Mutating a helical minibinder against a probable molybdenum cofactor guanylyltransferase

The starting design was a 63-residue minibinder that laid its first helix across helices and loops of a probable molybdenum cofactor guanylyltransferase from Acidobacteriota. Structures and binding outcomes here were all computed, and nothing was measured.

Target: MWTGAILTGGKASRFGGQDKGTLVVEGRTILERQLSELSRIASETLIVGGGTPRDGVRLVSDIVPGRGPLGGLHAALTEAAFEVVVVVACDMPYVSAPWLAHLAALSQEADAVVPLTERGYHPLCAAYTRACLLPIAGRLAQGRLKMMDALADFKVRVVAADEIERFGDHHRLLANVNTPAELGGLALESHEL

Starting design: MRLSRRERRRRRRRRRRREAQRDMYRLYFAVLIKEARFNGDPELHQGLVELEQRVMERFFPPE

Predicted starting complex, target first:
């Protein structure tokens, strides 16, 4: 039994217009795509940081606003009904249920399960367990907000690119999208960011 | 106006420190309340919720 969590919001999306989750990718919004995939593997899904009410999805606010993605992760772990939370950033259109399930299943081996590719760690497409909550709260309390630094407080199972490739092209699975032009070249241009 | 400026700076620093301390307590209470809920201890859960409310009212009242 797993919780899915979509982390939304950010200063850039407030200044740049609508939430990135409303961008349309191949006929559906990113949010619709993510909810579809998460619903196949999670017993509940949270939208963290704001959004429009939807049946069957809980909206969750950060306990302390303005603390970046680590604040959102804290809120997700706090509000989750289950021990394992699969986290997806709201700008990732091509995550897949088998890939996300793999992350969640590996949490039996560690406190957190985080991809590592040539572009570095991807802590916002990852699985976190309840064991991460206290260390995260401590970092937030100290004003230490960097997601990457928080990983040092956990036992982390790293998922390298060759393991990710069992589920498809890791450049696509972990792609982030900011504009319609990037959507047109997603499989190629997102790997070169 | 001179003392007013210096006094406003001192008040802002004290406010920021109090808010940071309040935020710290909120973050940690959230952890404790989650643990009580997750482990199925409704008496502890309710006690922690009530304790947080009393702490906030006593030490971080609205200005």
């Amino acid at each position: 039994m797993w919780t899915g969590a979509i982390l939304t919001g950010g200063k850039a999306s407030r200044f740049g217009g609508q939430d990135k989750g409303t961008l349309v990718v191949e006929g559906r919004t990113i949010l619709e795509r993510q909810l579809s995939e998460l619903s196949r593997i999670a017993s509940e899904t949270l939208i963290v940081g704001g959004g429009t009410p939807r049946d069957g999805v809980r909206l969750v606010s950060d306990i302390v606003p303005g603390r970046g993605p680590l604040g959102g992760l804290h809120a997700a772990l706090t509000e989750a009904a289950f021990e394992v939370v699969v986290v997806v950033a709201c700008d990732m259109p091509y995550v897949s249920a088998p890939w996300l399930a793999h992350l969640a299943a590996l949490s039996q081996e560690a406190d957190a399960v985080v991809p590592l590719t040539e572009r570095g760690y991807h802590p916002l497409c990852a699985a976190y367990t309840r064991a991460c909550l206290l260390p995260i709260a401590g970092r937030l309390a100290q004003g230490r907000l960097k997601m990457m630094d928080a990983l040092a407080d956990f036992k982390v199972r790293v998922v390298a690119a060759d393991e990710i490739e069992r589920f498809g092209d890791h450049h696509r699975l972990l792609a982030n999208v900011n504009t319609p032009a990037e959507l047109g070249g997603l499989a190629l241009e997102s790997h070169e960011l | 106006m001179r003392l007013s400026r210096r006094e406003r700076r001192r008040r802002r620093r004290r406010r920021r420190r109090r808010e940071a301390q309040r935020d710290m307590y909120r973050l940690y209470f959230a952890v404790l309340i989650k643990e009580a809920r997750f482990n199925g201890d409704p008496e502890l859960h309710q006690g922690l919720v009530e304790l947080e409310q009393r702490v906030m009212e006593r030490f971080f009242p609205p200005e």

The binder's Leu27 sat against target Val64, His74, Leu140 and Ala141, while its Met24, Tyr28 and Val31 covered neighbouring hydrophobic surface. On either side, binder Asp23 and Glu35 formed salt bridges with target Arg67 and Arg130. Each variant was built on the best design so far, the working design, and compared with it. Mutated residues are always the binder's.

The first variant combined Asp23Glu, Lys34Arg, Glu35Gln and Pro62Asp. Asp23 and Glu35 had made the salt bridges, Lys34 had touched target Thr78, Ala80 and Leu133, and Pro62 had no stable contact. By the model, it was far less likely to bind and was dropped. It could not be placed confidently. Disturbing both bridges may have mattered, but no mutation was isolated.

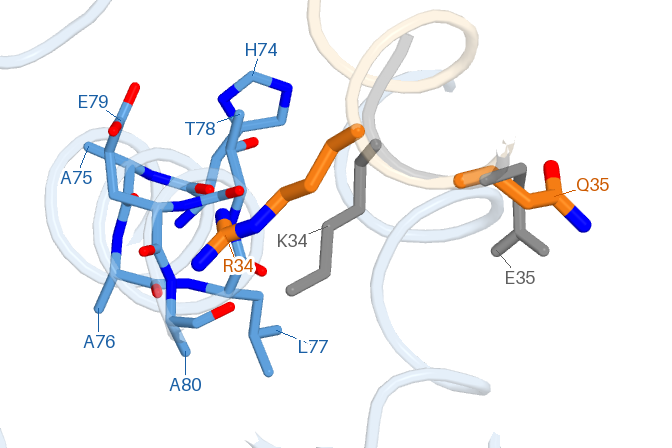
Lys34Arg and Glu35Gln laid onto the earlier pose near target Thr78 and Ala80, with old side chains gray, new ones orange and target residues blue. Here and below, any dashes link polar atoms that lie close in one sampled model; only those that persist from model to model count as bonds in the text.

Arg16Glu reversed a charge that had no steady partner on the target. The model rated it more likely to bind, and it became the working design. Glu16 also stayed clear of the target, so contacts did not explain the gain. An acid may have eased repulsion within this arginine-rich stretch of helix.

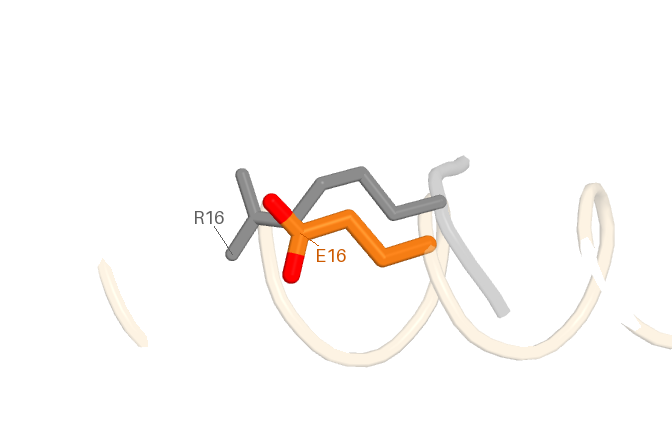
Arg16Glu, with no target residue close enough to draw.

Gln21Val changed another position away from the interface. The predicted chance of binding was about the same, and the mutation was set aside. Valine made no lasting contact either.

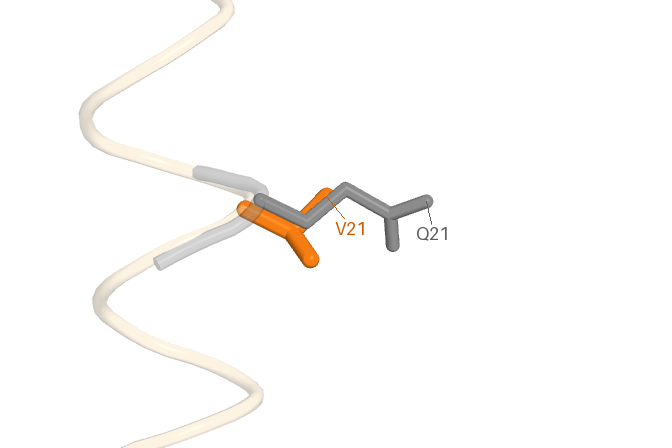
Gln21Val, with no target residue within drawing range.

Arg26Lys, Leu27Ile, Leu32Phe and Phe59Leu came together. Arg26 by then only grazed target Ile63, Leu27 lay in its hydrophobic patch, and the other two had no steady contacts. This variant was more likely to bind, by the model, and all four were carried forward. Ile27 kept leucine's partners, reached target Ala137 and made a backbone hydrogen bond to target His74, while Lys26 remained peripheral. Binder Ala30 gained target Ile63, though Val31 lost target Leu134. A better fit at 27 was plausible, but the credit could not be divided.

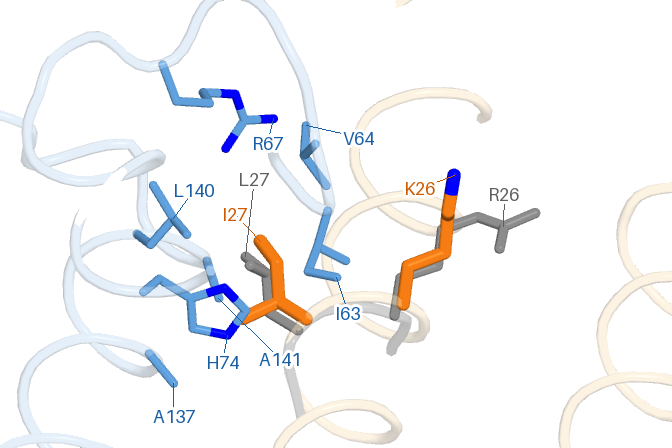
Leu27Ile and Arg26Lys among target Ile63, Val64, His74, Ala137 and Leu140.

Next came Asp23Leu, Val31Ala, Glu35Ser and Arg37His. These replaced both bridging acids, a valine resting on target Leu133 and an arginine hydrogen-bonded to the backbone of target Thr78. Binding became far less likely in the model, and the variant was discarded. No reliable pose emerged. Losing both charge pairs was a reasonable suspect, though the other mutations could have contributed.

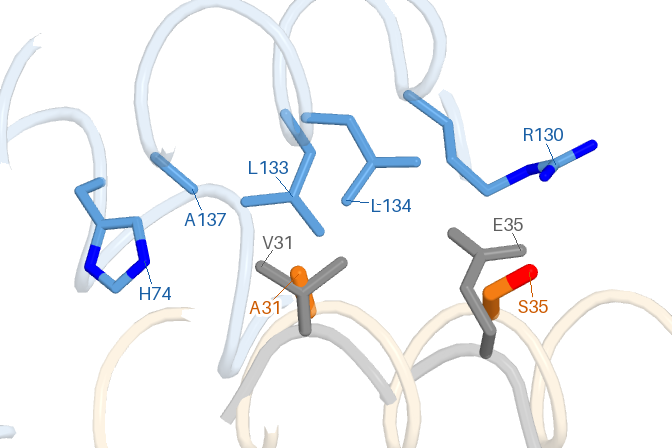
Val31Ala and Glu35Ser near target Arg130, Leu133 and Leu134.

Gln21Val returned alongside Lys34Ser. Gln21 was off the interface, whereas Lys34 had leaned on target Thr78 and Leu133 and bonded to the backbone of target Ala80. The pair was predicted to be more likely to bind and entered the working design. Ser34 packed on target Thr78 and hydrogen-bonded to its backbone and to target Arg130, while binder Tyr28 exchanged target Ala141 for Ala137. Since Gln21Val had earlier made little difference alone, serine probably drove the gain, perhaps by replacing a positive charge near that arginine with a small hydrogen-bonding group.

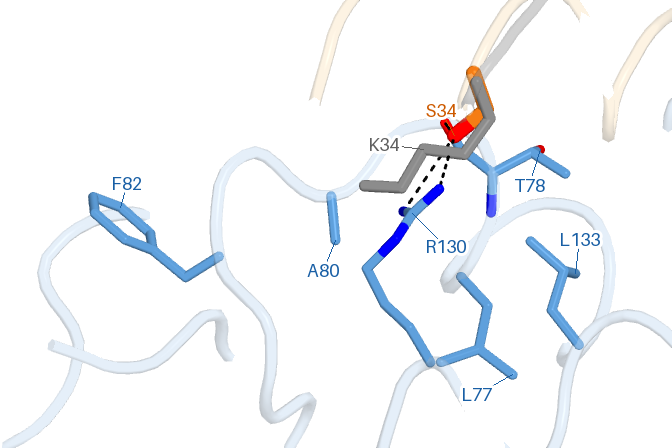
Lys34Ser beside target Thr78, Ala80, Arg130 and Leu133.

Asp23Val and Ile27Trp altered the bridge to target Arg67 and the central hydrophobic contact. The model found this variant less likely to bind, so it was not kept. Val23 still touched target Val64 but could not form the bridge. Trp27 spread to target Ile63 and Arg67 while losing Ala137. Either the missing charge or the ring's bulk could have been responsible.

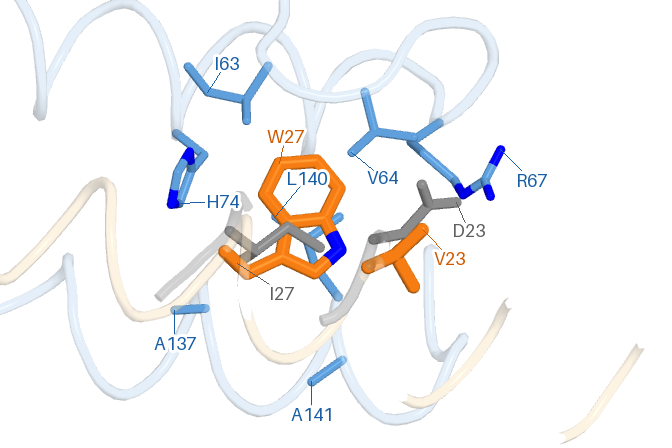
Ile27Trp and Asp23Val around target Val64, Arg67, His74 and Ala137.

Arg37Lys replaced an arginine that bonded to the backbone of target Thr78 and Ala80 but sat near the like charge of target Arg130. The modelled likelihood of binding barely moved, and Arg37 stayed. Lys37 held no steady contact, so those bonds were apparently dispensable, or their loss was offset by reduced repulsion.

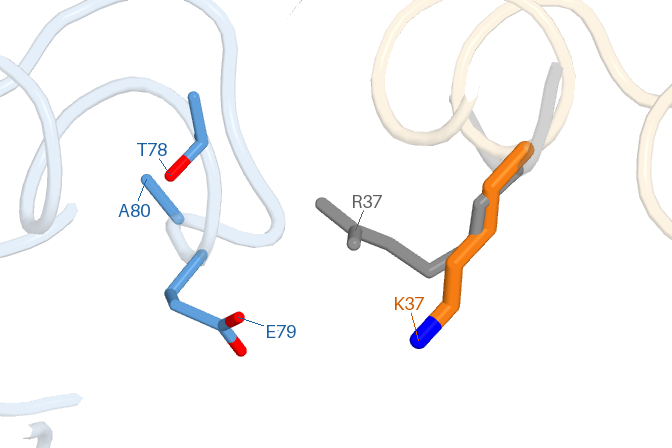
Arg37Lys next to target Thr78, Glu79 and Ala80.

Phe38Ile swapped out a ring lying on target Ala81, Phe82, Glu83 and Arg130. It was about as likely to bind, by the model, and was not adopted. Ile38 retained only Ala81 and Arg130 of those partners, suggesting that the ring's extra reach added little.

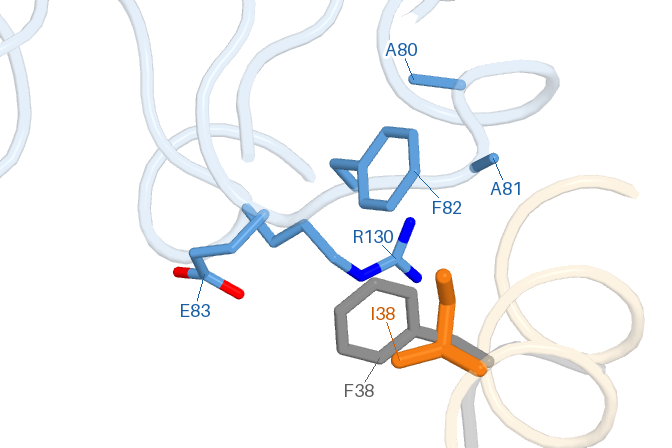
Phe38Ile against target Ala81, Phe82, Glu83 and Arg130.

Another variant carried Asp23Asn, Ile27Tyr, Ser34Lys and Pro42Ala. Asp23 had paired with target Arg67, Ile27 had filled the patch, Ser34 had bonded to target Thr78 and Arg130, and Pro42 had no regular partner. The prediction made it far less likely to bind, and it was rejected. Asn23 lost the bridge, Tyr27 lost target Ala137, Ala141 and the backbone bond to His74, and Lys34 resumed its old contacts. Several losses probably added up.

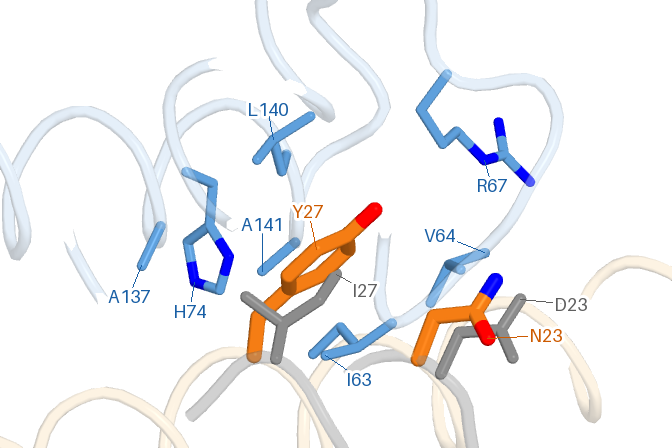
Ile27Tyr and Asp23Asn near target Val64, Arg67, His74 and Leu140.

Ala30Ile and Glu35Lys changed a small residue against target Ile63 and the acid paired with target Arg130. By the model, binding was far less likely, and neither was retained. The binder had no dependable placement. Lysine would be expected to repel the arginine and isoleucine might have crowded the interface, but the effects were not separated.

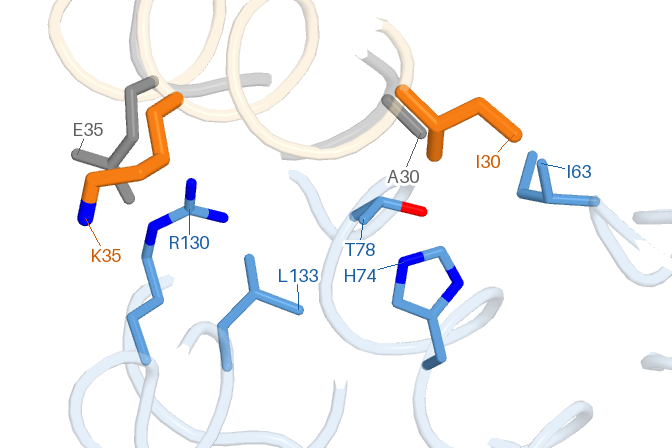
Ala30Ile and Glu35Lys laid onto the earlier pose near target Ile63 and Arg130.

Ile27Thr put a smaller, polar side chain where isoleucine had touched target Val64, His74, Ala137, Leu140 and Ala141. It came out less likely to bind in the model, so isoleucine remained. Thr27 kept Leu140 and His74, including the backbone bond, but lost the rest. As a lone mutation, it gave the clearest sign that this patch favored enough hydrophobic bulk to fill it.

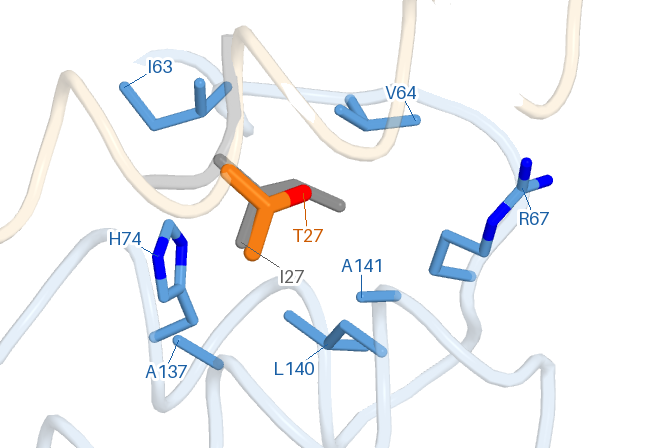
Ile27Thr among target Val64, His74, Ala137, Leu140 and Ala141.

Val31Tyr and Arg37Tyr replaced the contact with target Leu133 and the bonds to the backbone of target Thr78 and Ala80. The model judged the pair far less likely to bind, and it went no further. Tyr31 added target Leu134 and Tyr37 had no steady partner. Meanwhile, binder Ile27 lost its bond to target His74, and Tyr28 lost target Ala137. Because Arg37Lys had shed the same backbone bonds harmlessly, a ring at 31 nudging the helix seemed the likelier cause, though it was not tested alone.

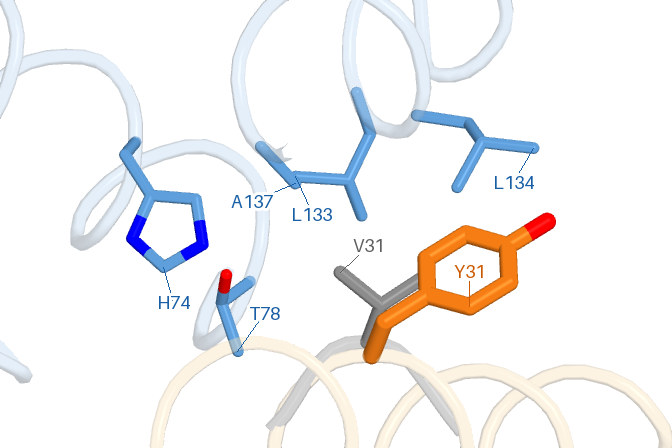
Val31Tyr near target His74, Leu133, Leu134 and Ala137.

Lys26His changed a residue that only brushed target Ile63 and Val64. Predicted binding was essentially unchanged, and lysine was kept. Histidine brushed the same residues, as might be expected at a tolerant edge.

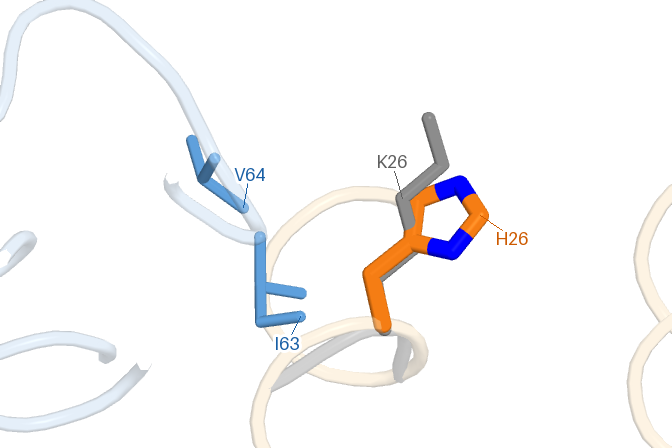
Lys26His beside target Ile63 and Val64.

Lys26Arg, Ile27Val, Glu35Asn and Phe38Leu together altered that edge, the central patch, the bridge to target Arg130 and the ring on the target's Ala81 loop. This combination was less likely to bind, by the model, and was dropped. Arg26 packed on target Val64, Val27 lost target Ala141, and Asn35 offered only a hydrogen bond in place of the bridge. Leu38 made the same contacts as the tolerated isoleucine, so suspicion fell mainly on 27 and 35.

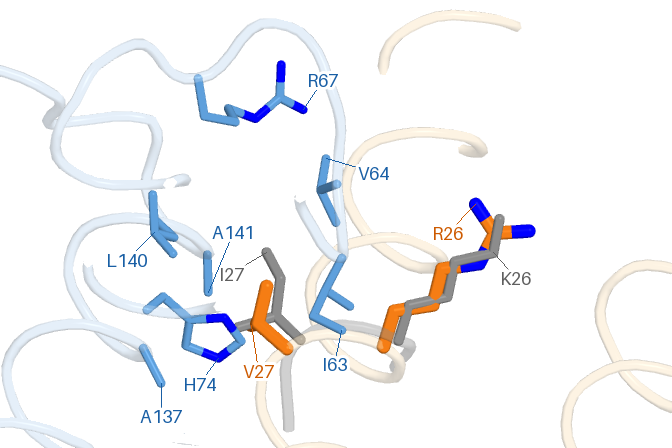
Ile27Val and Lys26Arg near target Val64, His74, Leu140 and Ala141.

Val31Ala and Phe38Lys replaced the residues packed on target Leu133 and on target Ala81, Phe82, Glu83 and Arg130. The modelled chance of binding fell, and the working design stood. Ala31 still reached Leu133. Lys38 bonded to the backbone of target Leu77 and Ala80 but lay against Arg130, and binder Ser34 lost its bond to that arginine. Charge repulsion or thinner packing could each have explained the drop.

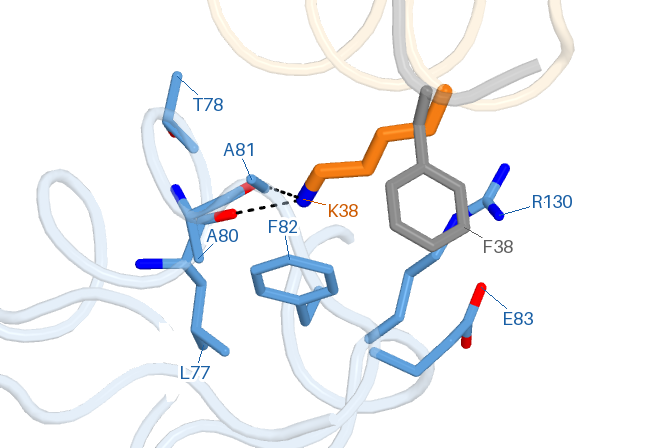
Phe38Lys near target Leu77, Ala80 and Arg130.

The best design overall carried Arg16Glu, Gln21Val, Arg26Lys, Leu27Ile, Leu32Phe, Lys34Ser and Phe59Leu. By the model, it was far more likely to bind than the start, and its interface was confidently predicted.

Final design: MRLSRRERRRRRRRRERREAVRDMYKIYFAVFISEARFNGDPELHQGLVELEQRVMERLFPPE

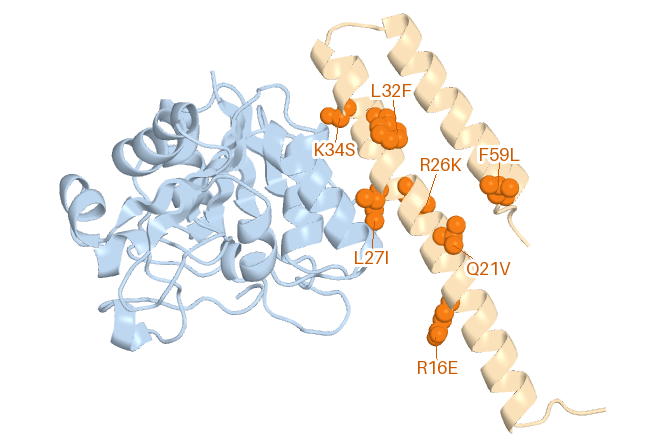
The final complex, with the target pale blue, the binder pale orange and side chains differing from the start as orange spheres.

Against this target, the predictions favored a medium-sized aliphatic residue, such as isoleucine, at binder position 27, filling the patch around target Val64, His74 and Leu140. Met24, Tyr28, Ala30 and Val31 supplied the surrounding packing. Acids at 23 and 35 faced target Arg67 and Arg130, and every variant changing either fared worse, although always with other mutations present. Position 34 favored serine over lysine, 38 accepted phenylalanine or isoleucine, and 26 and 37 tolerated modest swaps.

The predictions argued against a small polar residue at 27. Less certainly, they also disfavored large rings at 27 or 31, loss of either salt bridge, and lysines crowding target Arg130.